# A nanobody against a Bacteroidota helix-turn-helix domain protein

The starting design is a nanobody that rests its three CDR loops and part of its framework against a helix-turn-helix domain protein from Bacteroidota.

Target sequence: MERIENNSDYYIALSKIESFIARGFDNLSVKETKELETLSLLVEQFETDKYPMPMQASITDVLQNIMHEKKMNKSQLSAFLEIPNSTLSSILNGKKKINMGIAKKLHSKLHIDGNLILETV

Starting nanobody: QVQLVESGGGLVQAGGSLRLSCAASGFTSGIRFVAWFRRAPGKEREFVAAINWRTGSTYYADSVKGRFTISRDHAKNTVSLQMNSLRPEDTAVYYCAALVPEDSGDSNSEPDNYWGQGTRVTVSA

Predicted starting complex, target first:
């Protein structure tokens, strides 16, 4: 399974994760262990997209604070993060949710707390 | 290398509660999953509950849903299993296990998994 697009995919993924874990970690092949990790990340992303946290401190607020503190404009920040300027603008305007790829860049390049990132995606 | 130590087992009457703890030490940042398994006398090892170490997502065997709760304490590097409404058929040695996925390395590497020594739970009628 390469992505979770609906509730049916989600419940299939959960069932597969449970079946792998129930076998015992010592009974999984290398391929099955990698699949378990992939499914767990997909499930996490789907749950975050479907049940977003209430927005008292949004990722938009955090990014604007960083641009202010580091004296960067939007173009400089998008180049630093290695994402398109239009993508950053859409995130800042609340028109685009952050996927895991962007989340990793925010964490690794800006050192934003992973719990905050997970709360806003 | 990860070391796992279980604690909290004991004797309890049916309907009672116990809280098991699994303390992880060593290379704990590589752990992806922690799970509880149990083995009753004369039976095969049985899955009980699991938690994704990073995200906190939980998984339960049908036989324990609604009675057992798995949780993680970030500050203590521990995973706990709160066992409520215990029944005689919950009597077993409970084992903590951790899965560390393959990191970059040897093409012959297996994923690492680690097991504790177990803690005995006895539920009397």

All structures and outcomes here come from computation, not from measurement. Residues are numbered sequentially along each chain, without an antibody numbering scheme.

The target's I21, on a helix, and F25, in the following loop, form a hydrophobic patch covered by binder residues including F33, A35, F47 and L99. Around it, the binder's R45, R54 and E102 form salt bridges with the target's D26, E44 and K34, respectively. Each mutation is made in the parent, meaning the best nanobody so far.

## CDR1 and CDR3 along the target's helix

Assume R32->K is introduced. Is binding predicted to drop?

No, it is predicted to stay level, and the parent is kept. In CDR1, R32 only grazes the target's E37, S40 and L41, and lysine makes no lasting contact. There seems to be little to lose in this exchange of positive side chains.

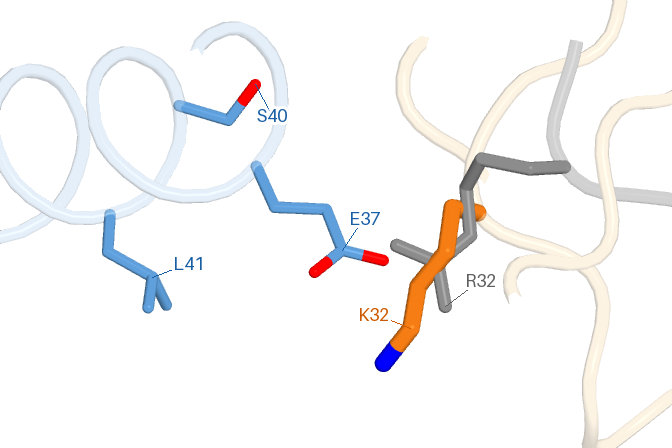
R32->K, with the old side chain in gray, the new one in orange and target residues E37, S40 and L41 in blue. Here and below, any dashes link polar atoms that lie close in one sampled model; only those that persist from model to model count as bonds in the text.

What is the net effect of V100->T?

A predicted gain in binding, and this mutant becomes the parent. Neither side chain at this CDR3 position holds a steady contact with the target. Nearby, the binder's L99 gains packing against target L36, and binder E102 gains a backbone hydrogen bond to target E37, which binder P101 stops touching. Threonine resembles valine in shape but adds a hydroxyl, so it may act indirectly by adjusting the loop.

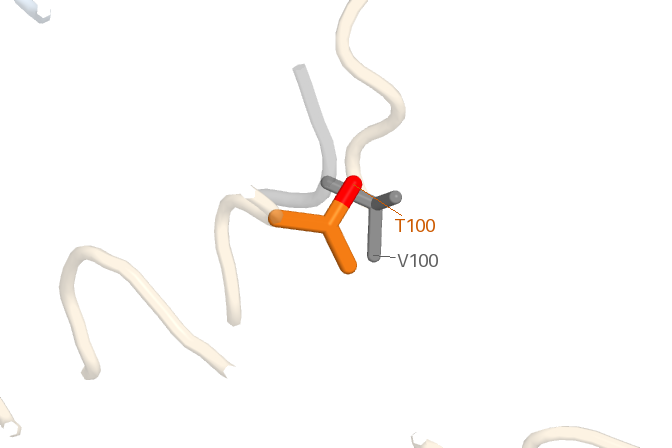
V100->T, with no target residue near enough to draw.

Does L99->E make this a better binder?

No, it is predicted to be worse. L99 in CDR3 lies against the target's F25 and L36, whereas the mutant cannot be placed reliably on the target. Burying a charge among those hydrophobic side chains is probably costly.

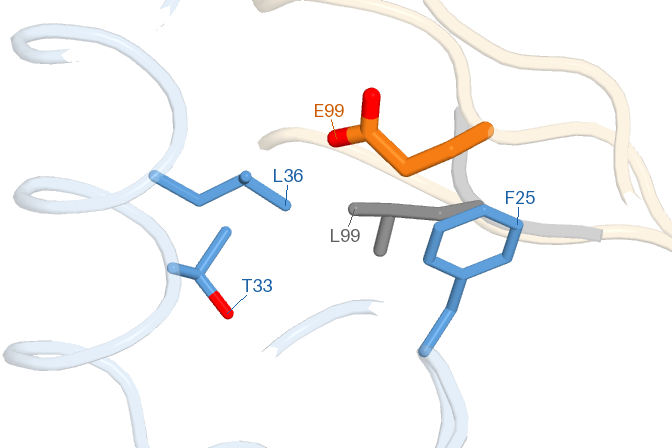
L99->E beside target residues F25, T33 and L36.

Is binding impaired by L99->Y?

Yes, predicted binding is severely impaired, so L99 stays. Leucine's fit against the target's F25 and L36 gives way to an uncertain pose. Tyrosine is largely nonpolar, which suggests that size and shape matter here as well as hydrophobicity.

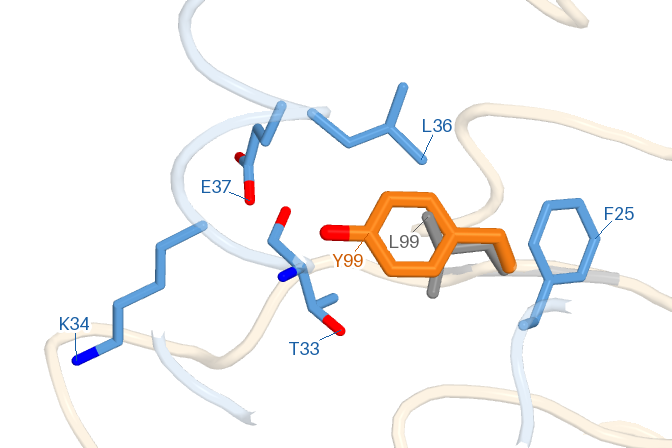
L99->Y, laid onto the parent's pose, with target residues F25, T33, K34, L36 and E37.

## The borders of the hydrophobic patch

Should I worry about what Y59->H does to binding?

Yes, binding is predicted to worsen sharply. Y59 in CDR2 covers the target's I17, E18 and I21, and with histidine no dependable complex emerges. The smaller, more polar ring probably covers the two isoleucines less well, and tyrosine is retained.

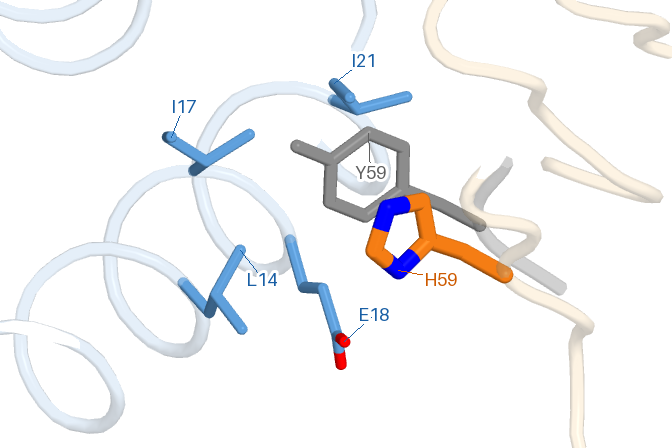
Y59->H beside target residues L14, I17, E18 and I21.

Suppose N113->Q is made. Is binding expected to fall?

Yes, it is expected to fall, and the parent stands. N113 in CDR3 sits against the target's loop residues F25 and D26, while the mutant has no well-defined placement. The amide group is unchanged, so glutamine's extra reach and flexibility may be the difficulty.

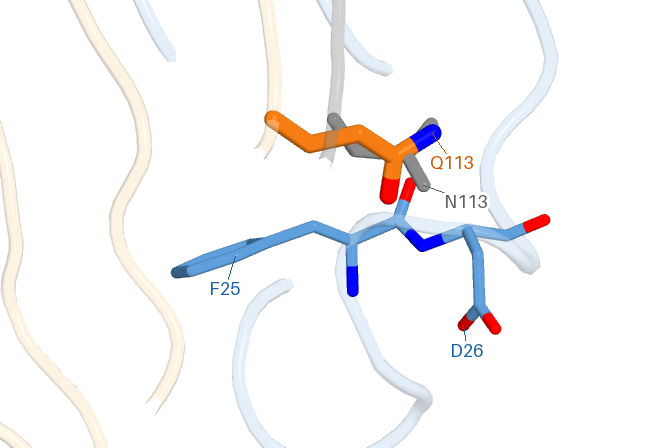
N113->Q beside target residues F25 and D26.

## CDR3 and the target's K34 and E37

What is the net effect of giving the parent E102->S?

A large predicted gain, making this mutant the new parent. E102 forms a salt bridge with target K34, but also brings its negative charge close to target E37. Serine gives up the bridge, keeps the backbone hydrogen bond to E37 and adds a side-chain bond to it. Elsewhere, binder R32 now touches E37, and binder N52 hydrogen-bonds to target E44. Replacing repulsion with a hydrogen bond plausibly outweighs the lost charge pair.

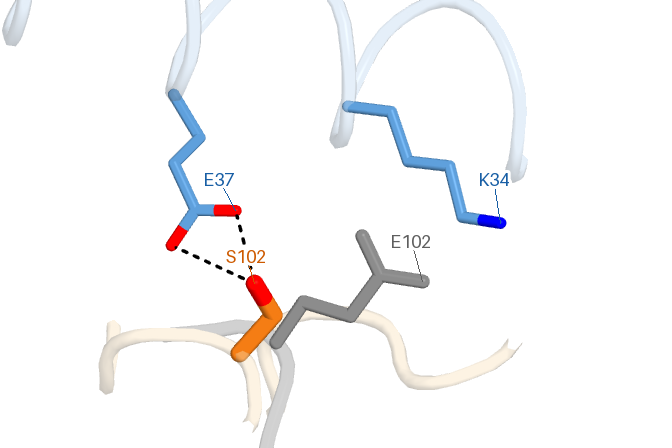
E102->S beside target residues K34 and E37.

Does S102->H improve the binder?

No, predicted binding weakens, and serine stays. Histidine keeps the backbone bond to target E37, but its ring merely rests against the glutamate to which serine's hydroxyl bonds. The binder's R32 and P111 also lose their packing with E37. A small hydrogen-bond donor seems to suit this spot better.

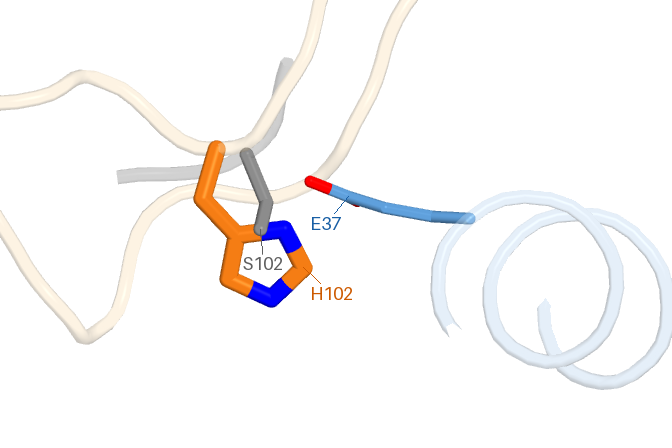
S102->H beside target residue E37.

Does binding suffer with T100->M?

Yes, it is predicted to suffer greatly, so T100 is kept. Threonine has no stable target contact, yet the mutant yields no trustworthy pose. Direct contacts do not explain this, though the loop may need a short, branched side chain here to hold its shape.

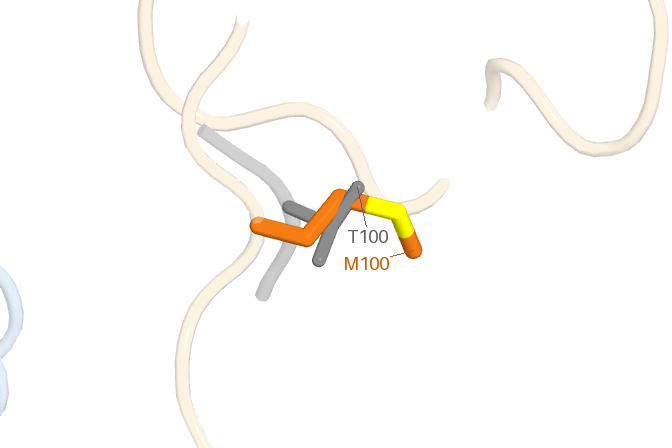
T100->M, laid onto the parent's pose, with no target residue near enough to draw.

Is P111->F any cause for concern?

Yes, binding is predicted to be much worse, and proline remains. P111 touches the target's T33 and E37, and phenylalanine reaches K34 as well. Binder Y59 and L99 gain contact with target I21 and T33, respectively. However, binder S102 loses its hydrogen bonding to E37, and binder R32 leaves target L41. Proline's rigidity may position CDR3 for those bonds, which added packing apparently cannot replace.

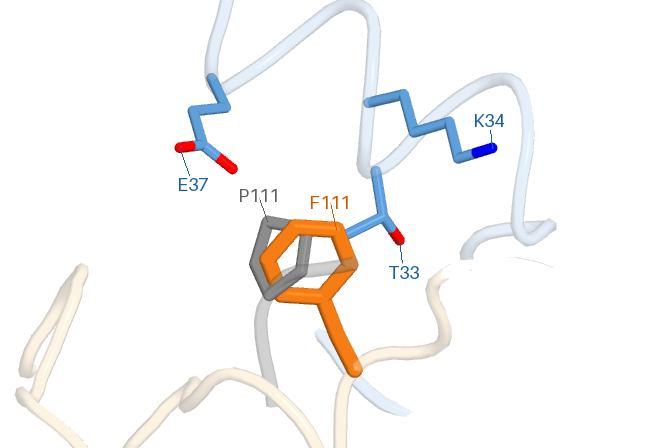
P111->F beside target residues T33, K34 and E37.

## CDR1 and CDR2, from the target's F25 to E47

Assume F33->I is introduced. Is binding predicted to decline?

No, it is predicted to hold about level, and the parent keeps F33. This CDR1 ring contacts the target's I17, I21, F25, L36 and S40, of which isoleucine retains I21, F25 and L36. That hydrophobic core may be enough, although other contacts change too: binder N52 packs against target E44, binder R54 and S57 gain hydrogen bonds to target T48 and E47, and binder N113 leaves target D26.

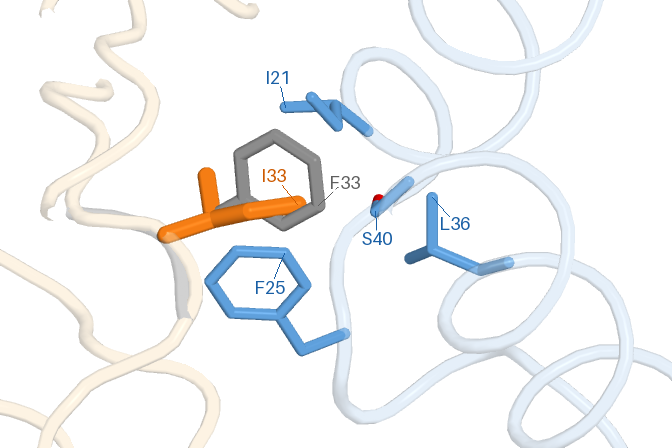
F33->I, with the parent laid onto the new pose, beside target residues I21, F25, L36 and S40.

On balance, what does A35->L do to binding?

It causes a large predicted loss and is dropped. The methyl group of A35 in CDR1 meets target F25, and the leucine mutant finds no convincing pose. There is probably too little room beside that ring for a larger side chain.

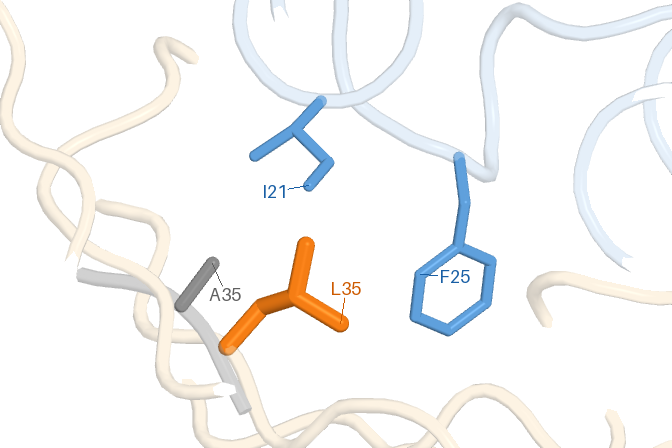
A35->L beside target residues I21 and F25.

Does N52->L make a better binder?

Yes, it is predicted to, and this mutant becomes the parent. In CDR2, asparagine's hydrogen bond to target E44 is replaced by leucine packing against the same residue, presumably along its nonpolar stem. Binder T55 and S57 gain hydrogen bonds to target E47, and framework F37 reaches target I21, while binder R32 loses its packing and salt bridge with target E37. The benefit may come from how the whole loop settles.

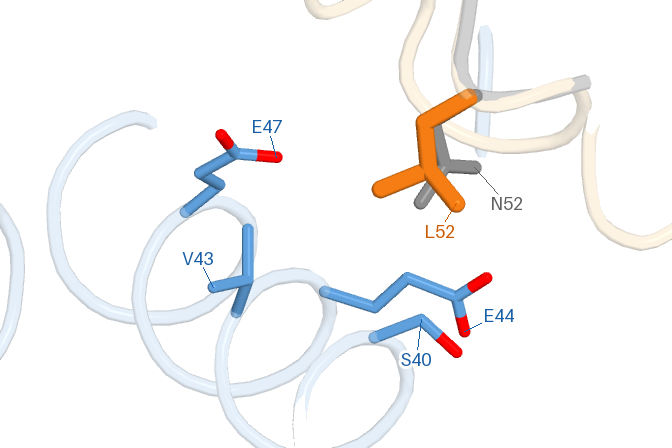
N52->L, with the parent laid onto the new pose, beside target residues S40, V43, E44 and E47.

Is binding impaired by A35->Y?

Yes, heavily in the prediction, so alanine stays. Tyrosine still touches target F25, and binder A50, Y59 and S109 gain contacts with target F25, I21 and K34, respectively. But framework F37 loses the target's I21 and G24, and framework F47 loses target A22. The bulky ring seems to prop the framework away from the target.

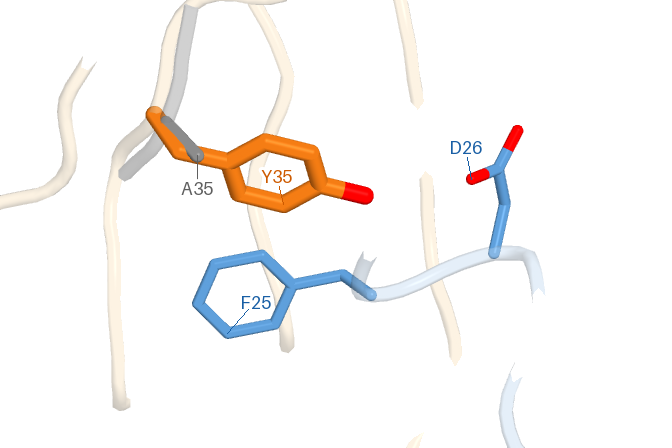
A35->Y, with the parent laid onto the new pose, beside target residues F25 and D26.

## The rim of the interface

Should I be concerned about G30->D?

Yes, binding is predicted to worsen, and glycine is kept. Neither residue at this CDR1 position contacts the target steadily, though binder E110 loses its packing with target K34. The contacts offer no clear cause; glycine's backbone freedom may matter.

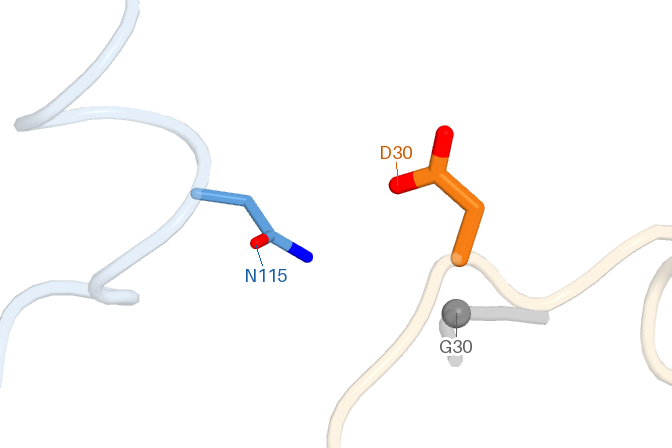
G30->D, with the parent laid onto the new pose, and target residue N115.

Suppose N113->H is made. Is binding expected to drop?

No, it is expected to stay about the same, leaving the parent in place. Histidine preserves asparagine's contacts with target F25 and D26, and binder R32 regains packing with target E37. Its compact, flat ring may mimic asparagine better than flexible glutamine does.

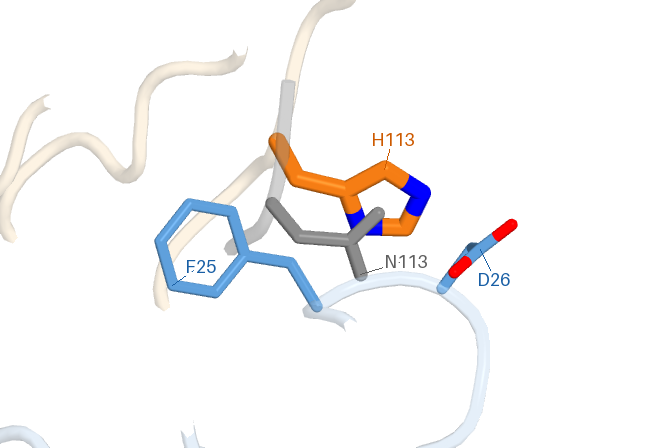
N113->H beside target residues F25 and D26.

What is the net effect of R32->K in the current parent?

Essentially none is predicted, and arginine stays. R32 now touches target L41 and forms a salt bridge with target E44. Lysine keeps the bridge and touches target S40 instead as the pose shifts, so either positive side chain appears to serve.

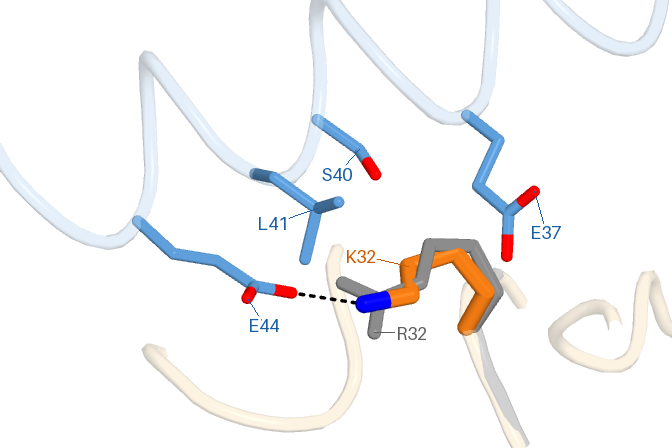
R32->K beside target residues E37, S40, L41 and E44.

## The whole interface

The best design carries V100->T, E102->S and N52->L. It is predicted to bind far better than the starting nanobody, and its interface is modelled with confidence.

Final nanobody: QVQLVESGGGLVQAGGSLRLSCAASGFTSGIRFVAWFRRAPGKEREFVAAILWRTGSTYYADSVKGRFTISRDHAKNTVSLQMNSLRPEDTAVYYCAALTPSDSGDSNSEPDNYWGQGTRVTVSA

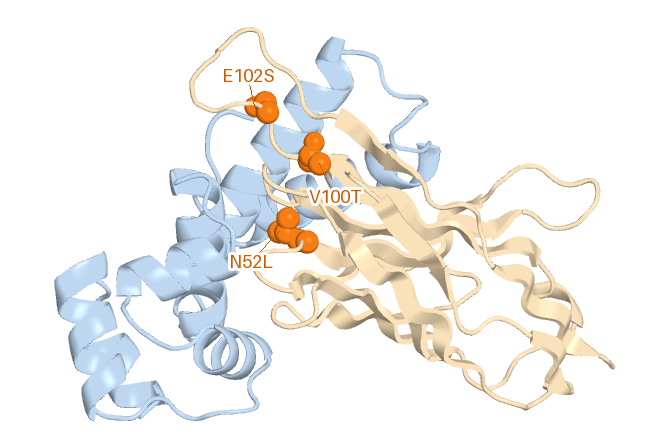
The final complex, with the target in pale blue, the binder in pale orange and side chains that differ from the start as orange spheres.

The predictions favor closely fitted hydrophobic cover for the target's I17, I21, F25 and L36. On the binder, that means leucine at 99, tyrosine at 59, phenylalanine or isoleucine at 33, and a small alanine at 35 that seems to let the framework approach. Beside the target's F25 and D26, binder position 113 accepts asparagine or histidine but does less well with glutamine.

Along the target's acidic E37, E44 and E47, they favor a binder with serine at 102, leucine at 52 and hydrogen-bonding hydroxyls at 55 and 57, with either arginine or lysine at 32. The binder's G30, T100 and P111 appear to matter through loop shape. The predictions argue against acidic side chains at binder positions 30, 99 and 102, and against added bulk at 35, 99, 100 and 111, even where it creates new contacts.